# Side-chain substitutions in a minibinder against a DjlA N-terminal domain protein

A binder at this site had to cover leucine, alanine and phenylalanine side chains while accommodating the charged and polar groups around them. The target was a co-chaperone DjlA N-terminal domain-containing protein from Phyllobacteriaceae, and the binder was a helical protein of 94 residues. All structures and outcomes here came from prediction, not measurement, and real binding may differ.

Target sequence: MVGRTSFGFLGRFGRSADLRAFDEGLRRCDVHPAQVPEGAKLAAVRLVQQFSPDATALPDAAYREAASLLAFCIQGEARLGEILGPEEAALLSHRLQAATDSEGRLDAALVLLALHAGLVSPDVRAEFSLRIVQE

Starting binder sequence: HEESEELLGLIDALFDLLIGLPEGQDNEALRQAIERAGDEILREIGDPEEAREVKELVDEAEEALEEDDEDEAFFAIVELLLEILKKMRRRRRQ

At the start, binder helix 1 laid Phe15 against target Leu112, Leu113 and His116. Helix 4 reached target Leu47 and Phe51 through Val78, and target Phe51, Arg105, Ala108 and Ala109 through Leu82. Each mutant was built on the running best and compared with it. Residues below belong to the binder unless marked as the target's.

## Asn for Glu5, Tyr for Leu8, Glu for Gly9

Asparagine in place of Glu5, tyrosine in place of Leu8 and glutamate in place of Gly9 together left predicted binding about unchanged. Tyrosine rested on target Val133 as leucine had, and the other two helix 1 positions, previously free, only grazed it. The starting design remained the running best.

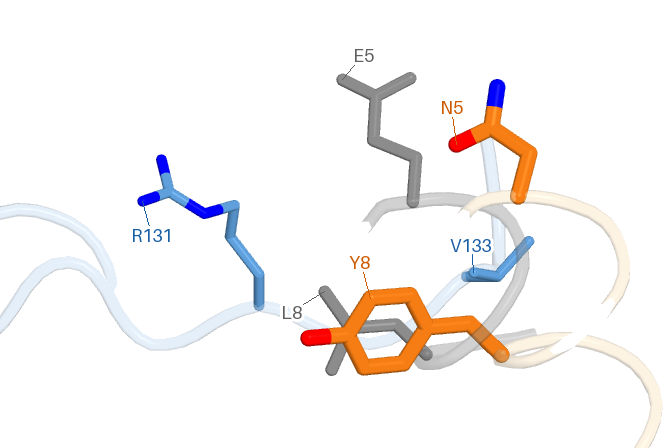
Tyr8 and Asn5 near target Arg131 and Val133, with old side chains gray, new ones orange and target residues blue. The close-ups each come from a single predicted structure, whose polar contacts are dashed; some don't hold up in repeat predictions, and the text doesn't count them.

## Leu for Phe15, Phe for Asp71, Tyr for Arg89

Leucine in place of Phe15, phenylalanine in place of Asp71 and tyrosine in place of Arg89 gave a poorer predicted binder. It could not be placed reliably and was dropped. Phe15 had covered a largely nonpolar patch, Asp71 had brushed target Arg46, and Arg89 had hydrogen-bonded to the backbone of target Thr100. Shrinking Phe15 was a plausible but untested cause.

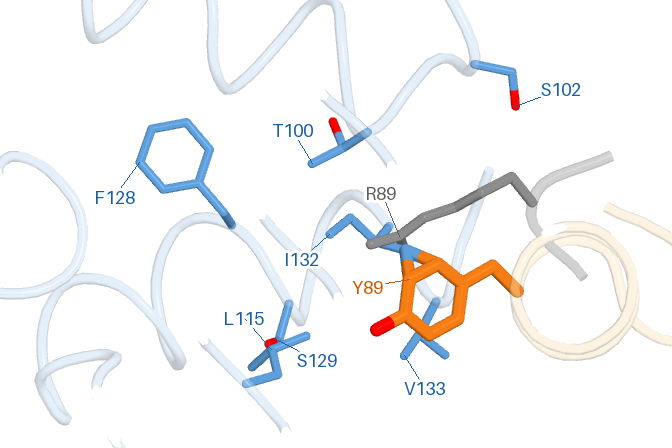
Tyrosine in place of Arg89, with target Thr100, Ser102 and Leu115.

## Met for Glu23

Methionine in place of Glu23 was computed to be roughly neutral and was not kept. The helix 1 glutamate had no stable contact to lose, but the mutant's placement was too uncertain to show what methionine did.

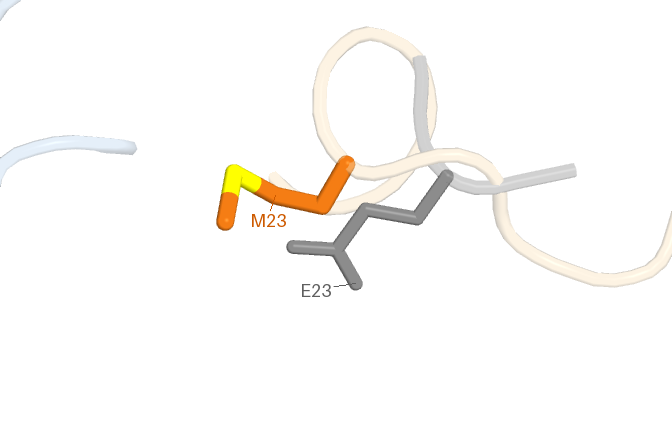
Methionine in place of Glu23, with no target residue close enough to draw.

## Ile for Glu67, His for Val78, Arg for Lys86

The mutant with isoleucine in place of Glu67, histidine in place of Val78 and arginine in place of Lys86 was computed to be unfavorable and was discarded. No dependable binding geometry emerged. Glu67, in helix 3, had made no lasting contact, and Lys86 had leaned on target Ser102. A bulky, polar imidazole may have fitted badly where valine met target Leu47 and Phe51.

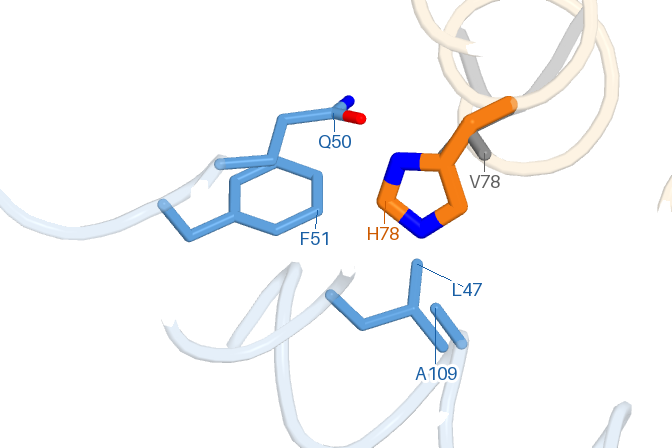
Histidine in place of Val78, overlaid on the earlier pose beside target Leu47, Gln50 and Phe51.

## Asn for Asp71

Asparagine in place of Asp71 was predicted to be harmless but was not adopted. The binder shifted, and this helix 4 residue went from skimming target Arg46 to skimming both it and target Gln50. The negative charge apparently contributed little.

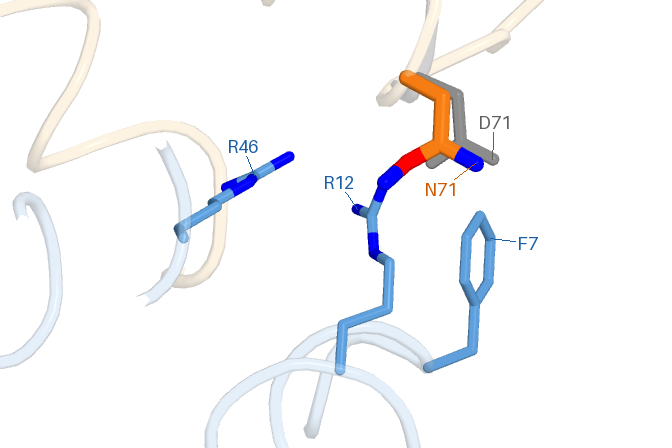
Asparagine in place of Asp71 near target Phe7, Arg12 and Arg46, with the old binder overlaid on the new pose.

## Trp for Phe74, Gln for Glu79, Ala for Leu82

Combining tryptophan in place of Phe74, glutamine in place of Glu79 and alanine in place of Leu82 was predicted to be harmful. The complex became uncertain, and none was retained. The substitutions enlarged the ring against target Arg46 and Leu47, removed the charge paired with target Arg105, and truncated a well-packed leucine. Any of these could have been responsible.

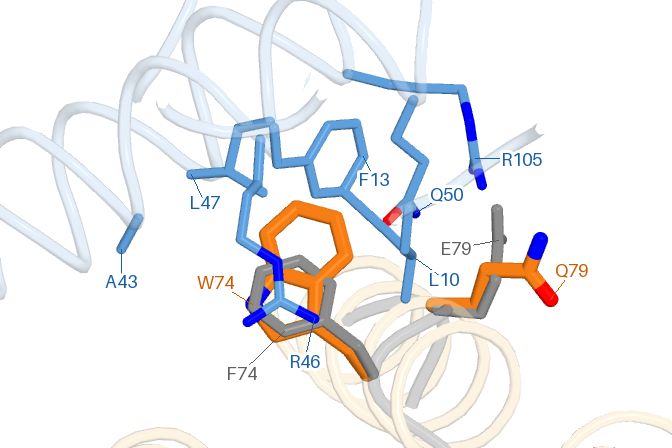
Trp74 and Gln79 overlaid on the earlier pose, with target Arg46, Leu47, Gln50 and Arg105.

## Lys for Ala51

Lysine in place of Ala51 made little predicted difference and was left out. Neither side chain engaged the target from helix 3. Elsewhere, Asp71 met target Phe9 and Arg92 paired with target Glu135, without evident benefit.

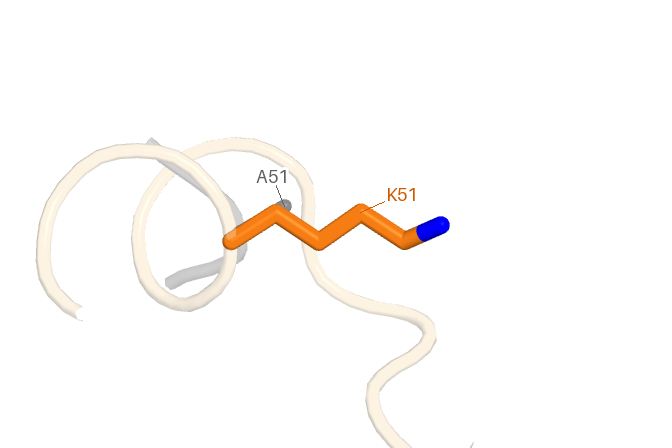
Lysine in place of Ala51, with the old binder overlaid on the new pose and no target residue within drawing range.

## Trp for Arg89

With tryptophan in place of Arg89, the mutant was an equivalent predicted binder and was not kept. In a shifted pose, the indole still lay against target Thr100, but the backbone hydrogen bond was gone. That bond seemed dispensable, at least with a large ring present.

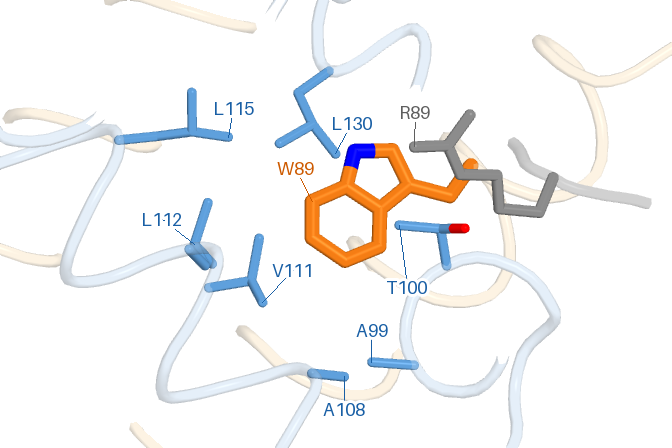
Tryptophan in place of Arg89, with target Thr100, Val111, Leu112 and Leu130.

## Leu for Phe75, Glu for Leu82, Tyr for Arg92

Leucine in place of Phe75, glutamate in place of Leu82 and tyrosine in place of Arg92 were jointly computed to be unfavorable. The mutant found no reliable position and was abandoned. Phe75 had rested on target Gln50, and Arg92 had just reached target Ser129. Burying a carboxylate against target Phe51, Ala108 and Ala109 was a likely cost, even with target Arg105 nearby.

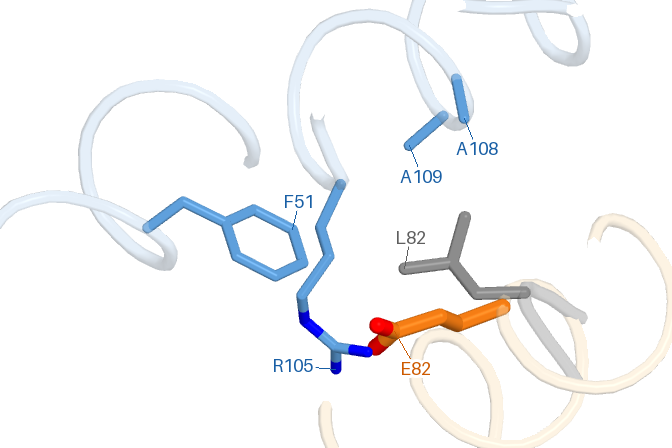
Glutamate in place of Leu82, overlaid on the earlier pose among target Phe51, Arg105, Ala108 and Ala109.

## Asp for Glu70

Aspartate in place of Glu70 was predicted to be harmless. Both acids made only glancing contact with target Arg46 from helix 4, so length probably mattered little. The running best stood.

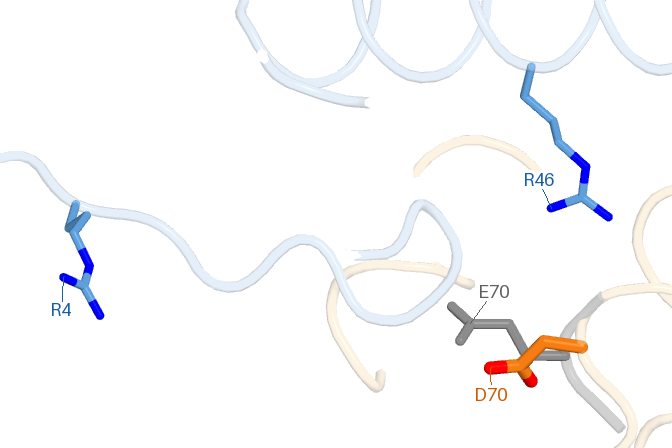
Aspartate in place of Glu70, near target Arg4 and Arg46.

## Trp for Leu85

Tryptophan in place of Leu85 produced a better predicted binder, which became the running best. Leucine had reached only target Leu112 from helix 4. The indole spread across target Ala108, Val111 and Leu112 as the binder shifted, suggesting that it covered nonpolar surface that leucine had left open.

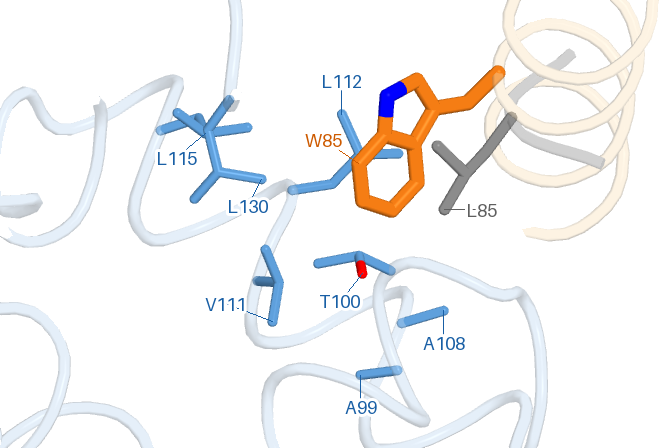
Tryptophan in place of Leu85, with target Ala108, Val111, Leu112 and Leu115.

## Ser for Phe75

Serine in place of Phe75 was computed to be about neutral and was not carried forward. Ring packing on target Gln50 gave way to a hydrogen bond with target Arg46 and a backbone-mediated one with target Gln50. Asp71 gained a backbone-mediated bond with target Arg46, while Asp16 lost its bond to target His116. These exchanges may have offset one another.

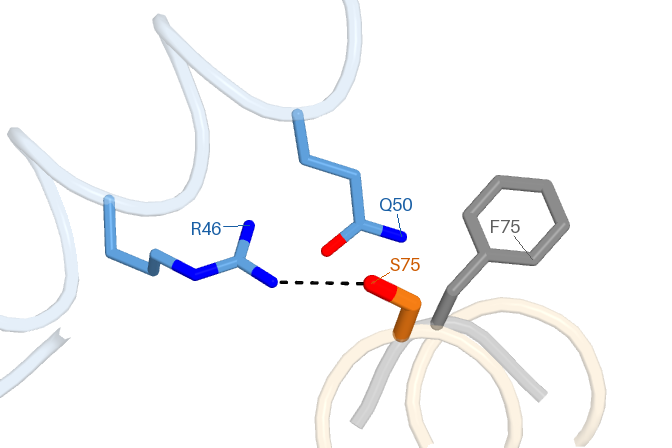
Serine in place of Phe75, beside target Arg46 and Gln50.

## Phe for Glu79, Val for Lys86, Phe for Arg93

A poorer predicted binder resulted from phenylalanine in place of Glu79, valine in place of Lys86 and phenylalanine in place of Arg93. Phe79 settled on target Phe51 and Arg105, Phe93 brushed target Ser129, and position 86 stayed marginal. The salt bridges from Glu79 to target Arg105 and from Arg93 to target Asp101 disappeared, and Arg89 traded its bond to target Ser102 for one to the backbone of target Ser129. The new contacts seemingly could not replace the charge pairs, and the mutant was dropped.

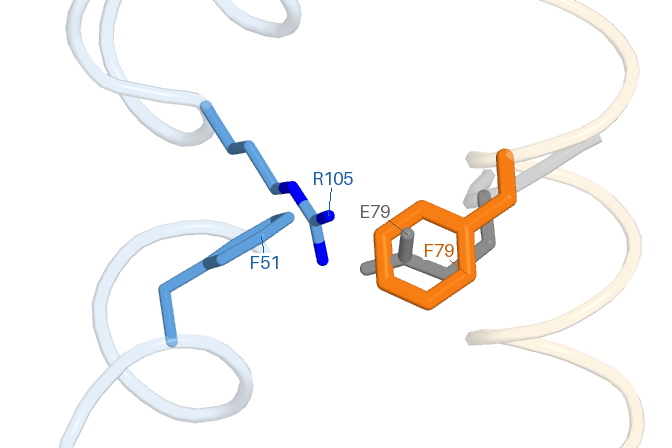
Phenylalanine in place of Glu79, against target Phe51 and Arg105.

## Met for Leu8

Methionine in place of Leu8 had no clear predicted effect and was not retained. Packing moved from target Arg131 and Ile132 to target Ile132 and Val133, and Asp12 gained a hydrogen bond to target His116. As with tyrosine earlier, this position looked tolerant of different large side chains.

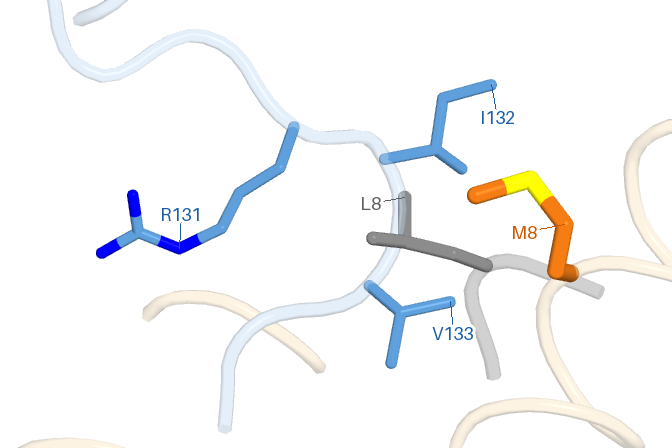
Methionine in place of Leu8, with target Arg131, Ile132 and Val133.

## Phe for Leu81, Tyr for Trp85, Ala for Lys86

Phenylalanine in place of Leu81, tyrosine in place of Trp85 and alanine in place of Lys86 were together predicted to be harmful, so the running best stayed. Positions 81 and 86 still only grazed the target. In a shifted pose, tyrosine kept target Leu112 and reached target Ile132, but left target Ala108 and Val111. Asp12 took over target His116 from Asp16, and Arg89 lost its bond to target Ser102. The cause could not be assigned to one substitution.

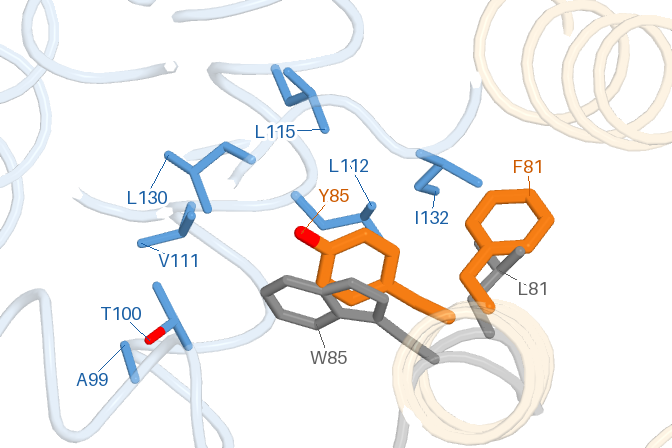
Tyr85 and Phe81, with target Val111, Leu112 and Ile132.

## Phe for Leu82

On its own, phenylalanine in place of Leu82 was computed to be unfavorable, and leucine was kept. The ring contacted target Arg105 and Ala108 but no longer target Ala109, and Arg89 lost its bond to target Ser102. New contacts from Asp12, Glu70 and Trp85 did not compensate. Alongside the alanine and glutamate mutants, this suggested a hollow suited to leucine's shape and nonpolar character.

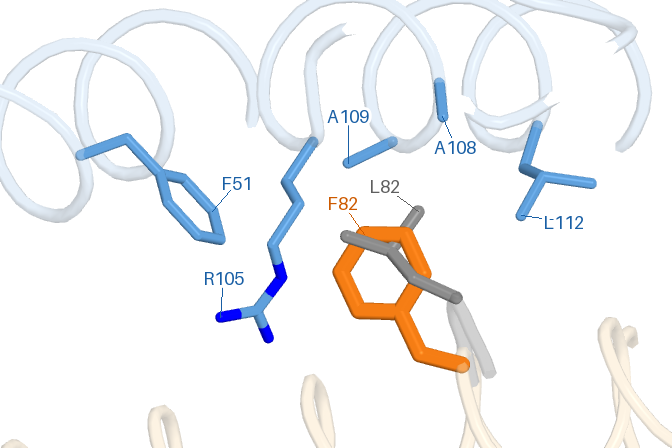
Phenylalanine in place of Leu82, with target Phe51, Arg105, Ala108 and Ala109.

## Met for Leu8, Glu for Arg36, Phe for Trp85

Methionine in place of Leu8, glutamate in place of Arg36 and phenylalanine in place of Trp85 gave a comparable predicted binder, which was not adopted. Met8 held only target Ile132, and position 36 in helix 2 stayed out of contact. After a shift, Phe85 lay among target Thr100, Ala108, Leu112 and Leu130, and Asp12 bonded to target His116. A smaller, wholly nonpolar ring could apparently stand in for the indole here.

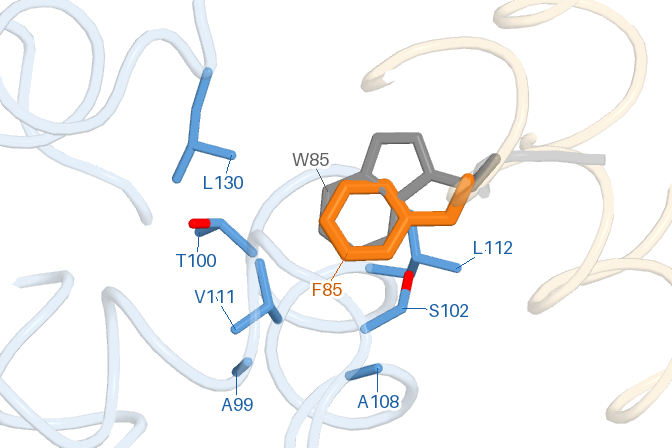
Phenylalanine in place of Trp85, with target Thr100, Ala108, Leu112 and Leu130.

## Val for Pro22, Met for Glu23, Arg for Asp71

Valine in place of Pro22, methionine in place of Glu23 and arginine in place of Asp71 made a far better predicted binder, the new running best. The binder moved, position 22 exchanged target Phe9 for target Leu42, and previously free position 23 packed on target Gly39. Asp12 gained a bond to target His116. Arg71 only brushed target Arg46, giving up the salt bridge that aspartate had formed in the Trp85 design. Extended nonpolar packing along helix 1 was a plausible explanation, although Met23 alone had not helped the starting design and the other two were never isolated.

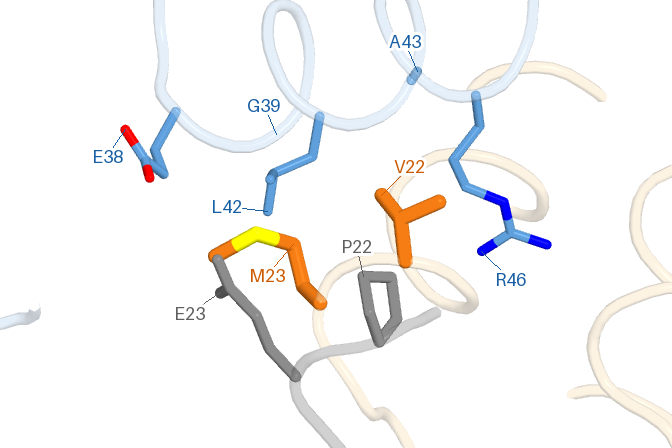
Val22 and Met23 near target Gly39, Leu42 and Arg46, with the old binder overlaid on the new pose.

## Met for Ile34, Thr for Val78, Lys for Arg89

The combination of methionine in place of Ile34, threonine in place of Val78 and lysine in place of Arg89 was predicted to be helpful and became the running best. Position 34 in helix 2 remained out of contact. Threonine, shaped like valine, preserved packing on target Leu47 and Phe51. Lysine kept the bond to the backbone of target Thr100 and packed on target Thr100 and Asp101, without arginine's salt bridge to the latter. Val22 also reached target Arg46. These modest changes did not clearly explain the gain.

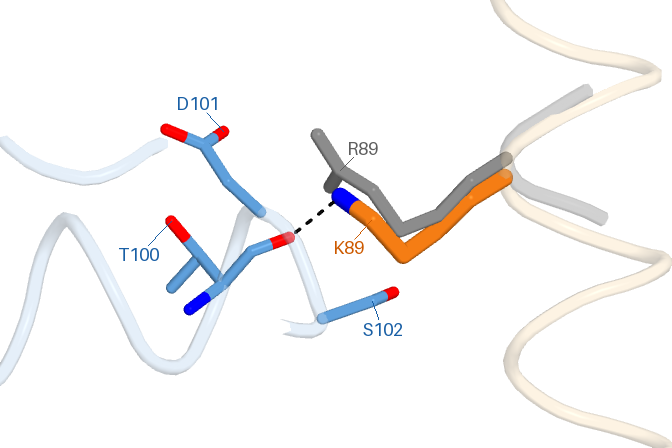
Lysine in place of Arg89, beside target Thr100, Asp101 and Ser102.

## The resulting design

This last mutant was the best overall, a far better predicted binder than the start, with a confidently modelled interface. It carried Val22, Met23, Met34, Arg71, Thr78, Trp85 and Lys89.

Final binder sequence: HEESEELLGLIDALFDLLIGLVMGQDNEALRQAMERAGDEILREIGDPEEAREVKELVDEAEEALEEDDEREAFFAITELLLEIWKKMKRRRRQ

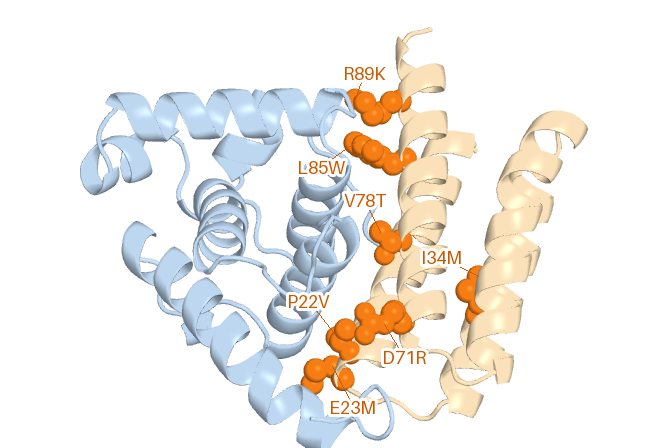
The final complex, with the target pale blue, the binder pale orange and side chains differing from the start as orange spheres.

## What the predictions favored at this site

The predictions favored close, mostly nonpolar packing from helices 1 and 4. On helix 1, Phe15 covered target Leu112, Leu113 and His116, Ile19 and Met23 lay over target Gly39, and Val22 met target Leu42, Ala43 and Arg46. On helix 4, they favored leucine at 82 and a large aromatic at 85 against target Leu112, with tryptophan the only single substitution computed to help. A compact, branched residue at 78 and Phe74 covered target Leu47.

Polar groups completed the modelled interface: Asp12 and Asp16 at target His116, Glu79 at target Arg105, and a basic residue at 89 by the backbone of target Thr100. Positions 8, 70, 71, 75 and 89 tolerated change.

The clearest substitution to avoid was phenylalanine at 82. Alanine or glutamate there, histidine at 78, leucine at 15, tyrosine at 85 and loss of the charge at 79 also appeared only in poorer predicted binders, though always alongside other substitutions.